Interviewer: Which two sequences are we starting from? I have these:
Target, an ABM domain-containing protein from Pleosporales (possibly one domain of it): MPSKPGAIVTVLYRRTSDLTFNAAYYLSTHIPLFTEKWTPHGLLGATLCEATADSEFAYTVVTEWKDAEGFSTAMKDEQESKIIMNDVPNFTSGAPIFVVGKILSKNTAEKI
Starting binder, a 66-residue minibinder: MLSEEEFKKEMKRLLEKIKSGEGSSVESQEEIFRLQKALKKQGLKELLEELSKVRTEFFKHYFPFA

This is the structural model for those sequences.
């Protein structure tokens, strides 16, 4: 049965003239890596987007979690989180900027 | 190119800024990654392990859920 998400953790990469971002590596290597480590903590899904050219952020990742506490527990596990975070320079020159949001409401058009 | 001593000083300053709340979350995340890239480039594996502890303190401070 699908779980309803209680939190969205958004990862942002600033658009700069020297940004590099290897999307193929992200999809083939980085996603499986964090999926394996984070699913036991309540990760429900992840969506990588390439932002439009005039956006101040070049890439965004929207991750859905059962709750924010699961994300916090995962990132506070130093040994596990360093495996994931040490992989970041392998696909990008840009800092991953984490924004954690507890879902207050969700309105969907699927019933329309 | 920073020496090991300079990296330790910068990591200590960053950790103090995180714990005091003087910087922003975004600024701290960018500083952590900048140090990470520099340490990786210079092959300073022991200091990368120390930086992981700074990152853990960042998440404890800014995302204290659970």
């Amino acid at each position: 049965m699908p779980s309803k998400p209680g939190a969205i953790v958004t990862v942002l990469y600033r658009r700069t003239s020297d940004l590099t971002f290897n999307a193929a590596y992200y999809l083939s290597t980085h996603i499986p890596l964090f999926t394996e480590k984070w699913t036991p903590h309540g990760l429900l899904g992840a969506t990588l987007c390439e932002a439009t050219a005039d956006s101040e952020f070049a890439y965004t990742v929207v991750t859905e979690w059962k709750d924010a506490e699961g994300f916090s527990t995962a990132m506070k596990d130093e040994q596990e989180s360093k495996i994931i975070m040490n992989d970041v320079p392998n696909f990008t020159s840009g800092a991953p900027i984490f924004v954690v949001g507890k879902i207050l409401s969700k309105n969907t058009a699927e019933k329309i | 190119m920073l020496s090991e001593e300079e990296f330790k000083k910068e990591m200590k300053r960053l950790l103090e800024k995180i714990k005091s709340g003087e910087g922003s979350s975004v600024e701290s995340q960018e500083e952590i990654f900048r140090l990470q890239k520099a340490l990786k480039k210079q092959g300073l594996k022991e200091l990368l392990e120390e930086l992981s502890k700074v990152r853990t303190e960042f998440f404890k401070h800014y995302f204290p859920f659970a």
Where on the target does the binder sit?

Designer: On a face built from target helix residues between Ala68 and Asn90, the loop from Thr92 to Pro96, and strand residues Arg14, Ile97, Phe98, Val100 and Lys102. The binder covers it with its helix 2, its helix 3 and a C-terminal tail. Every structure and every effect we discuss is calculated from modelled interfaces; none is measured in a laboratory.

Interviewer: Take the first mutant, p.Arg55Lys with p.Ala66Ser. Residue 55 is on helix 3 and 66 ends the tail. What happens?

Designer: The pair is computed to be strongly unfavorable, so the starting binder remains the working design. Arg55 packs against target Met85; Lys55 gives that up for a hydrogen bond to target Asn86. Ser66 touches the target as lightly as Ala66 does. Lost cover over Met85 may contribute, but the contacts don't account for so large an effect.

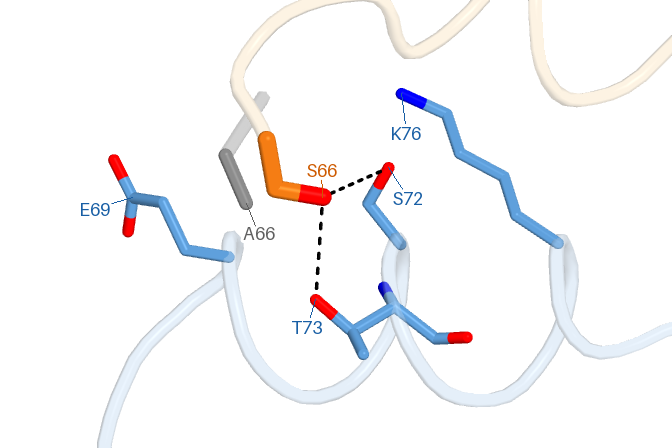
Close-up of p.Ala66Ser near target Glu69, Ser72, Thr73 and Lys76, with the old side chain gray, the new one orange and target residues blue. Dashes in these pictures mark polar contacts in a single prediction; the description keeps to bonds found in a majority of the models.

Interviewer: What about p.Gln36Glu on helix 2 together with p.Lys53Asp on helix 3?

Designer: This mutant is also computed to be strongly unfavorable and is dropped. Gln36 packs on target Pro89 and hydrogen-bonds to the backbone of Met85. Glu36 keeps Pro89 but bonds to the backbone of Asn86 instead. Lys53 packs on target Glu78, whereas Asp53 puts a second negative charge beside it. That repulsion is a likely cost, though the two mutations are not separated.

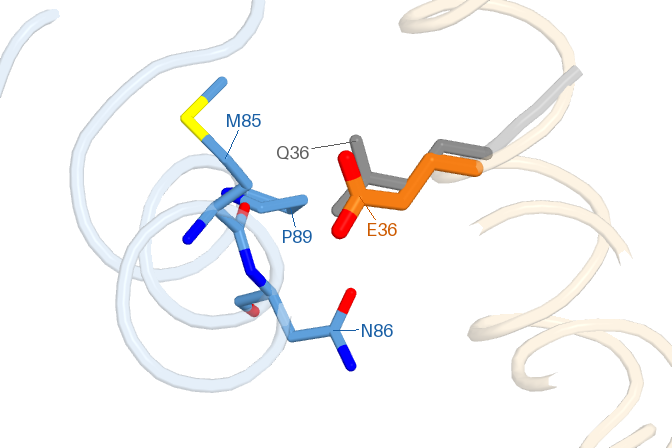
Close-up of p.Gln36Glu beside target Met85, Asn86 and Pro89.

Interviewer: Now p.Phe33Arg, in the middle of helix 2, with p.Pro64Asp in the tail?

Designer: Strongly unfavorable, by the computation, and not kept. Phe33 packs on target Val88, Pro89, Ser93, Gly94, Ala95 and Pro96. Arg33 holds only Gly94 and Ala95, adding hydrogen bonds to the backbone of Thr92 and Gly94. Pro64 merely brushes Ser72 and Lys76, and Asp64 has no lasting contact. A charged side chain probably replaces the ring poorly in this largely nonpolar pocket.

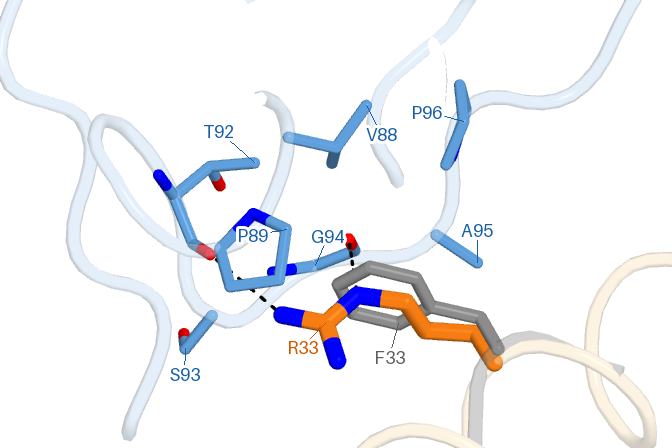
Close-up of p.Phe33Arg among target Val88, Pro89, Thr92, Ser93, Gly94, Ala95 and Pro96.

Interviewer: Then p.Val26Gln, near the start of helix 2, with p.Ala66Val?

Designer: That combination is computed to be unfavorable, and the working design stays unchanged. Gln26 still packs on target Ile97, as Val26 does, but neighboring Gln29 loses its packing on Phe98. Val66 keeps only a light touch on Glu69. A polar side chain may simply suit Ile97 less well than valine.

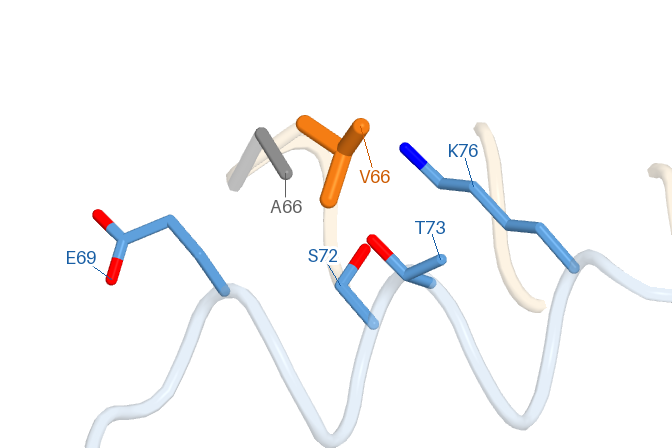
Close-up of p.Ala66Val near target Glu69, Ser72, Thr73 and Lys76.

Interviewer: And the same p.Val26Gln paired with p.Thr56Glu on helix 3?

Designer: Here the computed effect is strongly unfavorable, so neither mutation is carried forward. Gln26 packs on target Ile97 and this time also hydrogen-bonds to Arg14. Thr56 packs on target Lys76; Glu56 loses that and sits close to Glu78, a like charge. Repulsion there is a plausible reason, but position 26 changes too.

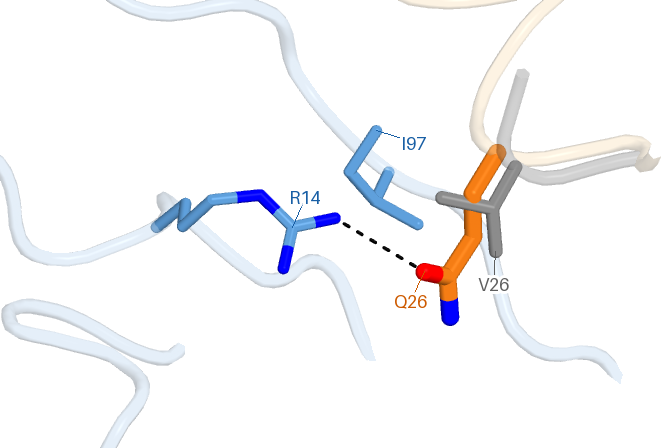
Close-up of p.Val26Gln beside target Arg14 and Ile97.

Interviewer: How does p.Phe33Met fare with p.Lys40Glu, one position toward each end of the same helix?

Designer: The mutant is computed to be strongly unfavorable and goes no further. Met33 keeps target Val88, Pro89, Ala95 and Pro96 but loses Ser93 and Gly94. Lys40 packs on Pro89 and hydrogen-bonds to Asn90, while Glu40 only grazes Asn86 and Pro89. Gln29 also lets go of Ile97 and Phe98. Methionine's lack of an aromatic ring may matter, though the charge reversal at 40 could matter as much.

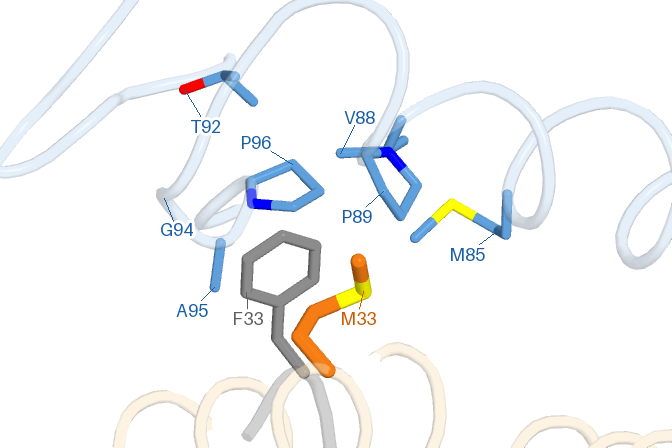
Close-up of p.Phe33Met among target Met85, Val88, Pro89, Thr92, Gly94, Ala95 and Pro96.

Interviewer: Two helix 3 mutations next: p.Arg55Val and p.Phe59Trp?

Designer: Together they are computed to be unfavorable, and the working design stands. Trp59 packs on target Phe71, Met75 and Phe98, just as Phe59 does. Val55 makes no steady contact, where Arg55 packs on Met85. Valine is probably too short to reach. Phe63 in the tail also loses its packing on Phe98.

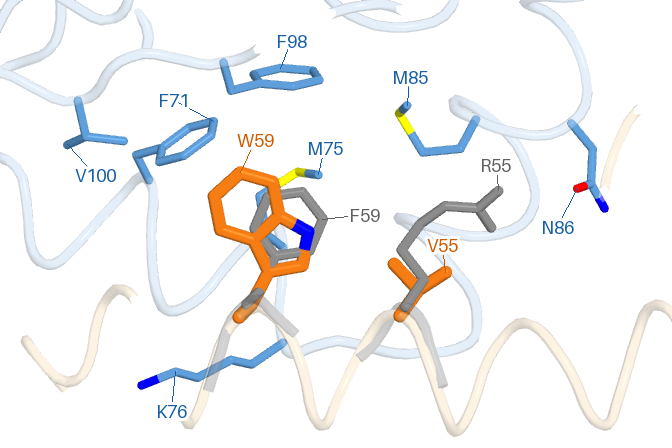
Close-up of p.Phe59Trp and p.Arg55Val near target Phe71, Met75, Lys76, Met85, Asn86, Phe98 and Val100.

Interviewer: What does p.Gln36Leu do alongside p.Ser52Ala on helix 3?

Designer: It is computed to be favorable, so both mutations enter the working design. Leu36 gives up the hydrogen bond to the backbone of target Met85 and packs on Asn86 and Pro89. Ala52 keeps Lys82 but drops Glu78. Lys37 gains packing on Pro89, and Lys40 now bonds to the backbone of Asn86 instead of Asn90. Nonpolar leucine plausibly suits Pro89, but nothing isolates its share from that of Ala52.

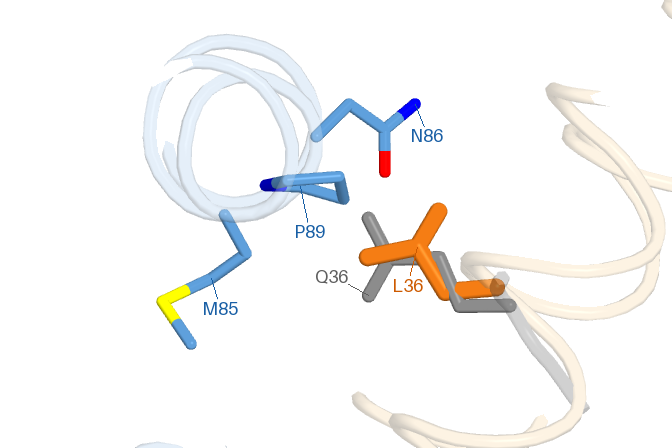
Close-up of p.Gln36Leu beside target Met85, Asn86 and Pro89.

Interviewer: On that new background, p.Phe33Trp with p.Phe65Tyr in the tail?

Designer: The pair is computed to be unfavorable and is set aside. Trp33 keeps every target residue that Phe33 packs on, so its contacts offer no explanation. Tyr65 stays on Ala68, Glu69 and Lys102 but loses packing on Ser72 and Val100, while its backbone gains a hydrogen bond to Ser72. Tyrosine's added polarity may fit Val100 less well.

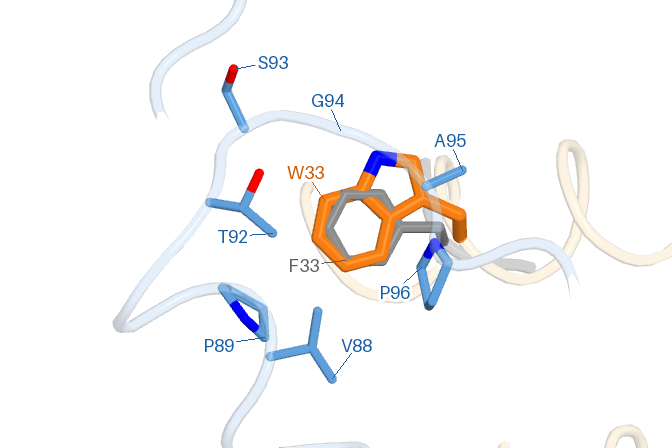
Close-up of p.Phe33Trp among target Val88, Pro89, Thr92, Ser93, Gly94, Ala95 and Pro96.

Interviewer: And the neighbors p.Gln29Ile and p.Glu30Phe on helix 2?

Designer: Computed to be strongly unfavorable; the working design keeps Gln29 and Glu30. Gln29 packs on target Ile97 and Phe98 and hydrogen-bonds to the Phe98 backbone, but Ile29 has only light touches. Phe30 swaps a salt bridge with Arg14 for packing on Arg14, Ala95 and Ile97. Nearby, Phe33 loses Pro89, Ser93 and Gly94, and that lost packing may be much of the cost.

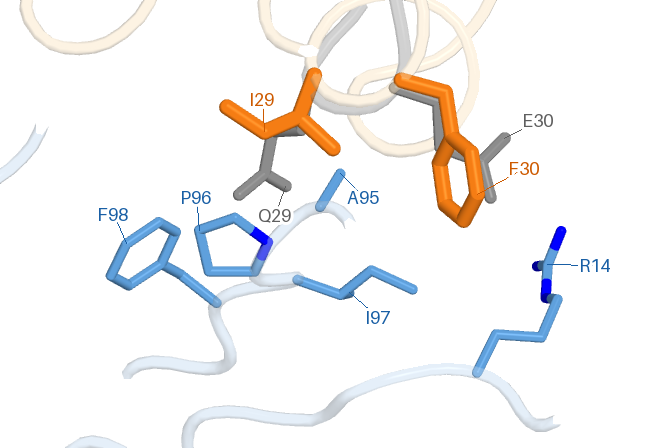
Close-up of p.Glu30Phe and p.Gln29Ile near target Arg14, Ala95, Pro96, Ile97 and Phe98.

Interviewer: Does p.Gln29Val behave differently, with p.Ala52Tyr on helix 3?

Designer: This mutant is computed to be neutral, and it isn't adopted. Val29 keeps the packing on target Ile97 and Phe98 but loses the hydrogen bond to the Phe98 backbone. Tyr52 holds Lys82 and adds Met85, while neighboring Lys53 loses its salt bridge with Glu78. Gains and losses may roughly cancel.

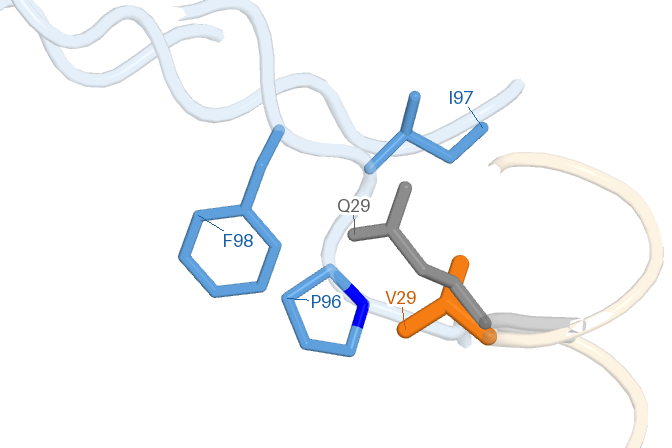
Close-up of p.Gln29Val beside target Pro96, Ile97 and Phe98.

Interviewer: Position 29 again: p.Gln29Met, with p.Lys53Arg?

Designer: These two are computed to be favorable, and both join p.Gln36Leu and p.Ser52Ala in the working design. Met29 trades the hydrogen bond to the Phe98 backbone for packing on target Pro96 and Phe98. Arg53 still packs on Glu78, though without the salt bridge Lys53 makes. Glu30 loses its salt bridge with Arg14. A nonpolar side chain plausibly suits Pro96 and Phe98, but the credit can't be divided.

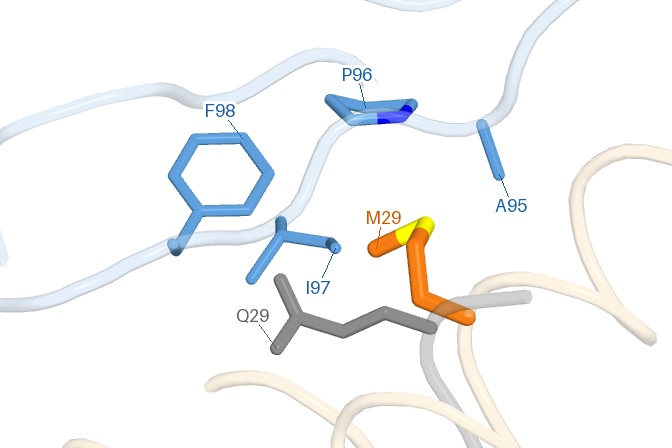
Close-up of p.Gln29Met near target Ala95, Pro96, Ile97 and Phe98.

Interviewer: What of p.Thr56His on helix 3 with p.Phe65Leu in the tail?

Designer: Unfavorable, as computed, so Thr56 and Phe65 remain. His56 keeps target Lys76 and adds Glu78. Leu65 stays on Ala68 and Glu69 but loses packing on Ser72 and Val100, along with the backbone hydrogen bond to Ser72. Leucine is smaller than phenylalanine and probably fills the site less well.

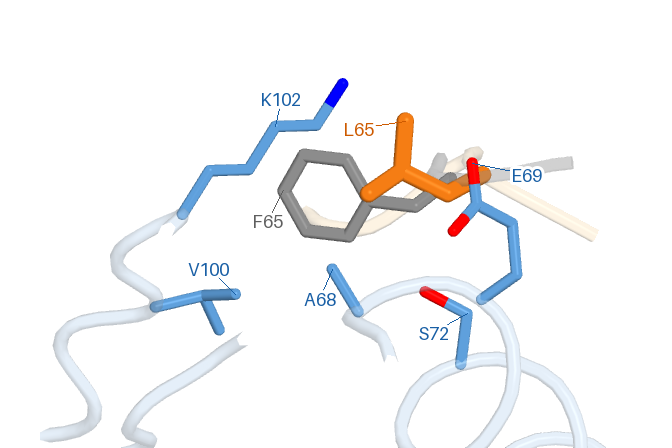
Close-up of p.Phe65Leu among target Ala68, Glu69, Ser72, Val100 and Lys102.

Interviewer: Next, p.Lys40Phe near the end of helix 2 and p.Arg55Gln on helix 3?

Designer: The combination is computed to be unfavorable and is not retained. Phe40 packs on target Asn86 and Pro89 but loses the lysine's hydrogen bond to the Asn86 backbone. Gln55 still packs on Met85 but no longer bonds to Asn86. Glu30 regains its salt bridge with Arg14, without rescuing the mutant. Losing polar contacts at Asn86 is a reasonable suspect.

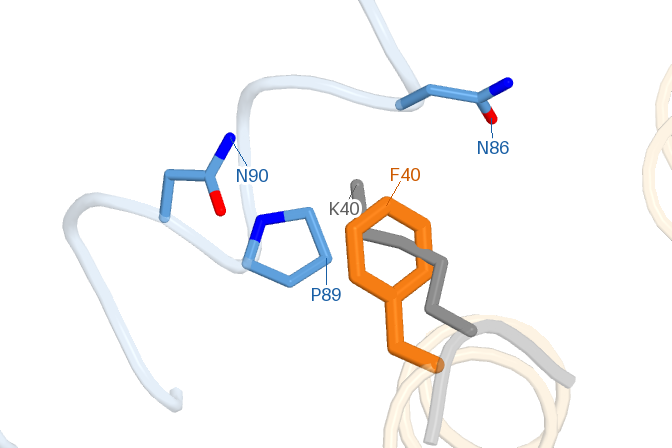
Close-up of p.Lys40Phe beside target Asn86, Pro89 and Asn90.

Interviewer: And p.Arg53Gly with p.Phe59Glu, both on helix 3?

Designer: Computed to be unfavorable, this mutant leaves the working design as it is. Gly53 scarcely reaches target Glu78, which Arg53 packs on. Glu59 keeps Met75 but loses Phe98. A negative charge is a poor match for those nonpolar residues, though the missing side chain at 53 may also count.

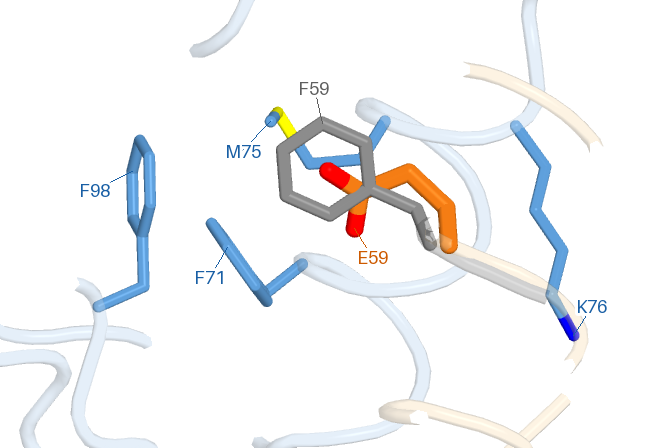
Close-up of p.Phe59Glu near target Phe71, Met75, Lys76 and Phe98.

Interviewer: What if position 59 becomes tyrosine, p.Phe59Tyr, with p.Ala66Glu?

Designer: The computed effect is neutral, so the mutations are not taken up. Tyr59 packs on target Met75 but, like Glu59, loses Phe98. Glu66 touches Glu69 and Lys76 as lightly as Ala66 does. Keeping an aromatic ring may be why tyrosine is tolerated.

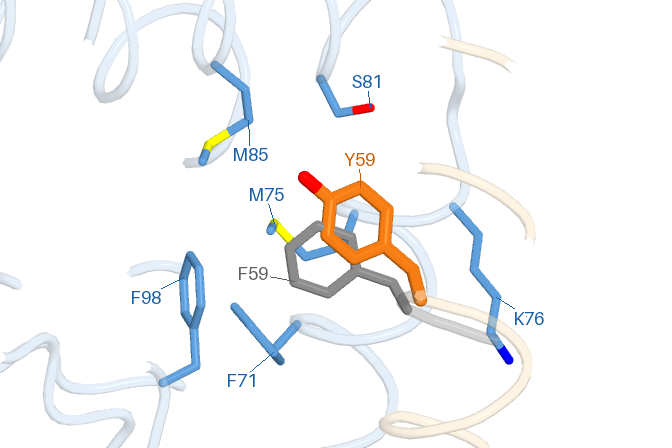
Close-up of p.Phe59Tyr near target Phe71, Met75, Lys76, Ser81, Met85 and Phe98.

Interviewer: Then p.Glu49Met, at the start of helix 3, with p.Ala66Leu?

Designer: That mutant is computed to be strongly unfavorable and is rejected. Glu49 packs on target Lys82 and forms a salt bridge with it; Met49 packs on Gln79 and Lys82 without the charge pair. Leu66 gains packing on Ala68, Ser72 and Val100, yet the whole is worse. The lost salt bridge is a likely contributor.

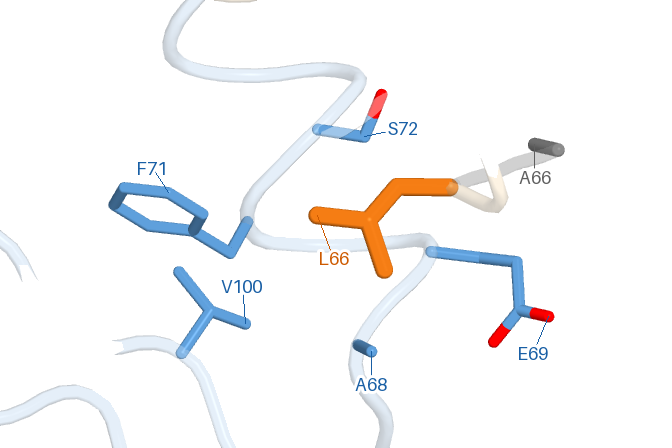
Close-up of p.Ala66Leu near target Ala68, Glu69, Phe71, Ser72 and Val100.

Interviewer: And p.Lys40Phe once more, now with p.Phe65Met?

Designer: The pair is computed to be unfavorable, and the working design holds. Phe40 again packs on target Asn86 and Pro89 without the hydrogen bond to the Asn86 backbone. Met65 keeps Ala68 and Val100 but loses Glu69, Ser72 and the backbone hydrogen bond to Ser72. Methionine lacks the aromatic ring, which may weaken the fit.

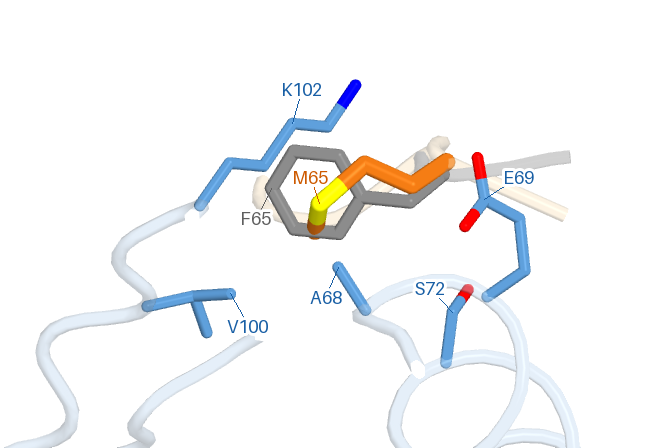
Close-up of p.Phe65Met among target Ala68, Glu69, Ser72, Val100 and Lys102.

Interviewer: So which design is the best overall?

Designer: The one carrying p.Gln29Met, p.Gln36Leu, p.Ser52Ala and p.Lys53Arg. It is computed to be strongly favorable relative to the start, with a confidently modelled interface. Whether it binds in reality is unknown.
Final design: MLSEEEFKKEMKRLLEKIKSGEGSSVESMEEIFRLLKALKKQGLKELLEELARVRTEFFKHYFPFA

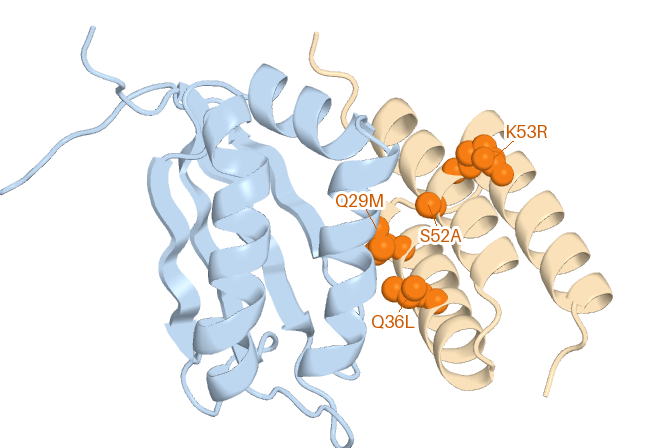
The whole final complex, with the target pale blue, the binder pale orange and the side chains that differ from the start shown as orange spheres.

Interviewer: What does this target want from a binder?

Designer: Along helix 2, the predictions favor a nonpolar face. Phe33 is central, filling the pocket from target Val88 to Ala95, and arginine, methionine and tryptophan all come out worse in their pairs. Leu36 suits Pro89, and Met29 suits Pro96 and Phe98. Valine at 29 is neutral, while isoleucine, tested beside p.Glu30Phe, fares badly. Val26 looks better than glutamine against Ile97. Lys40 is worth keeping for its polar contact with Asn86.

Interviewer: And helix 3 and the tail?

Designer: There the predictions favor charges that complement the target: Glu49 opposite Lys82, and a positive residue at 53 near Glu78. Arg55 serves Met85 and Asn86 better than lysine, valine or glutamine does in the pairs tried. Position 59 favors phenylalanine, with tyrosine tolerated, and Phe65 outdoes tyrosine, leucine and methionine. Position 66 gives no clear rule, since its results vary with its partners.

Interviewer: What should a designer avoid?

Designer: Negative charges near target Glu78, and polar or charged replacements for Phe33. Extra contacts alone are no guide either: Glu30 regains its salt bridge with Arg14 in several mutants, and none is computed to be favorable. Because every mutant changes two positions, each of these lessons remains an inference.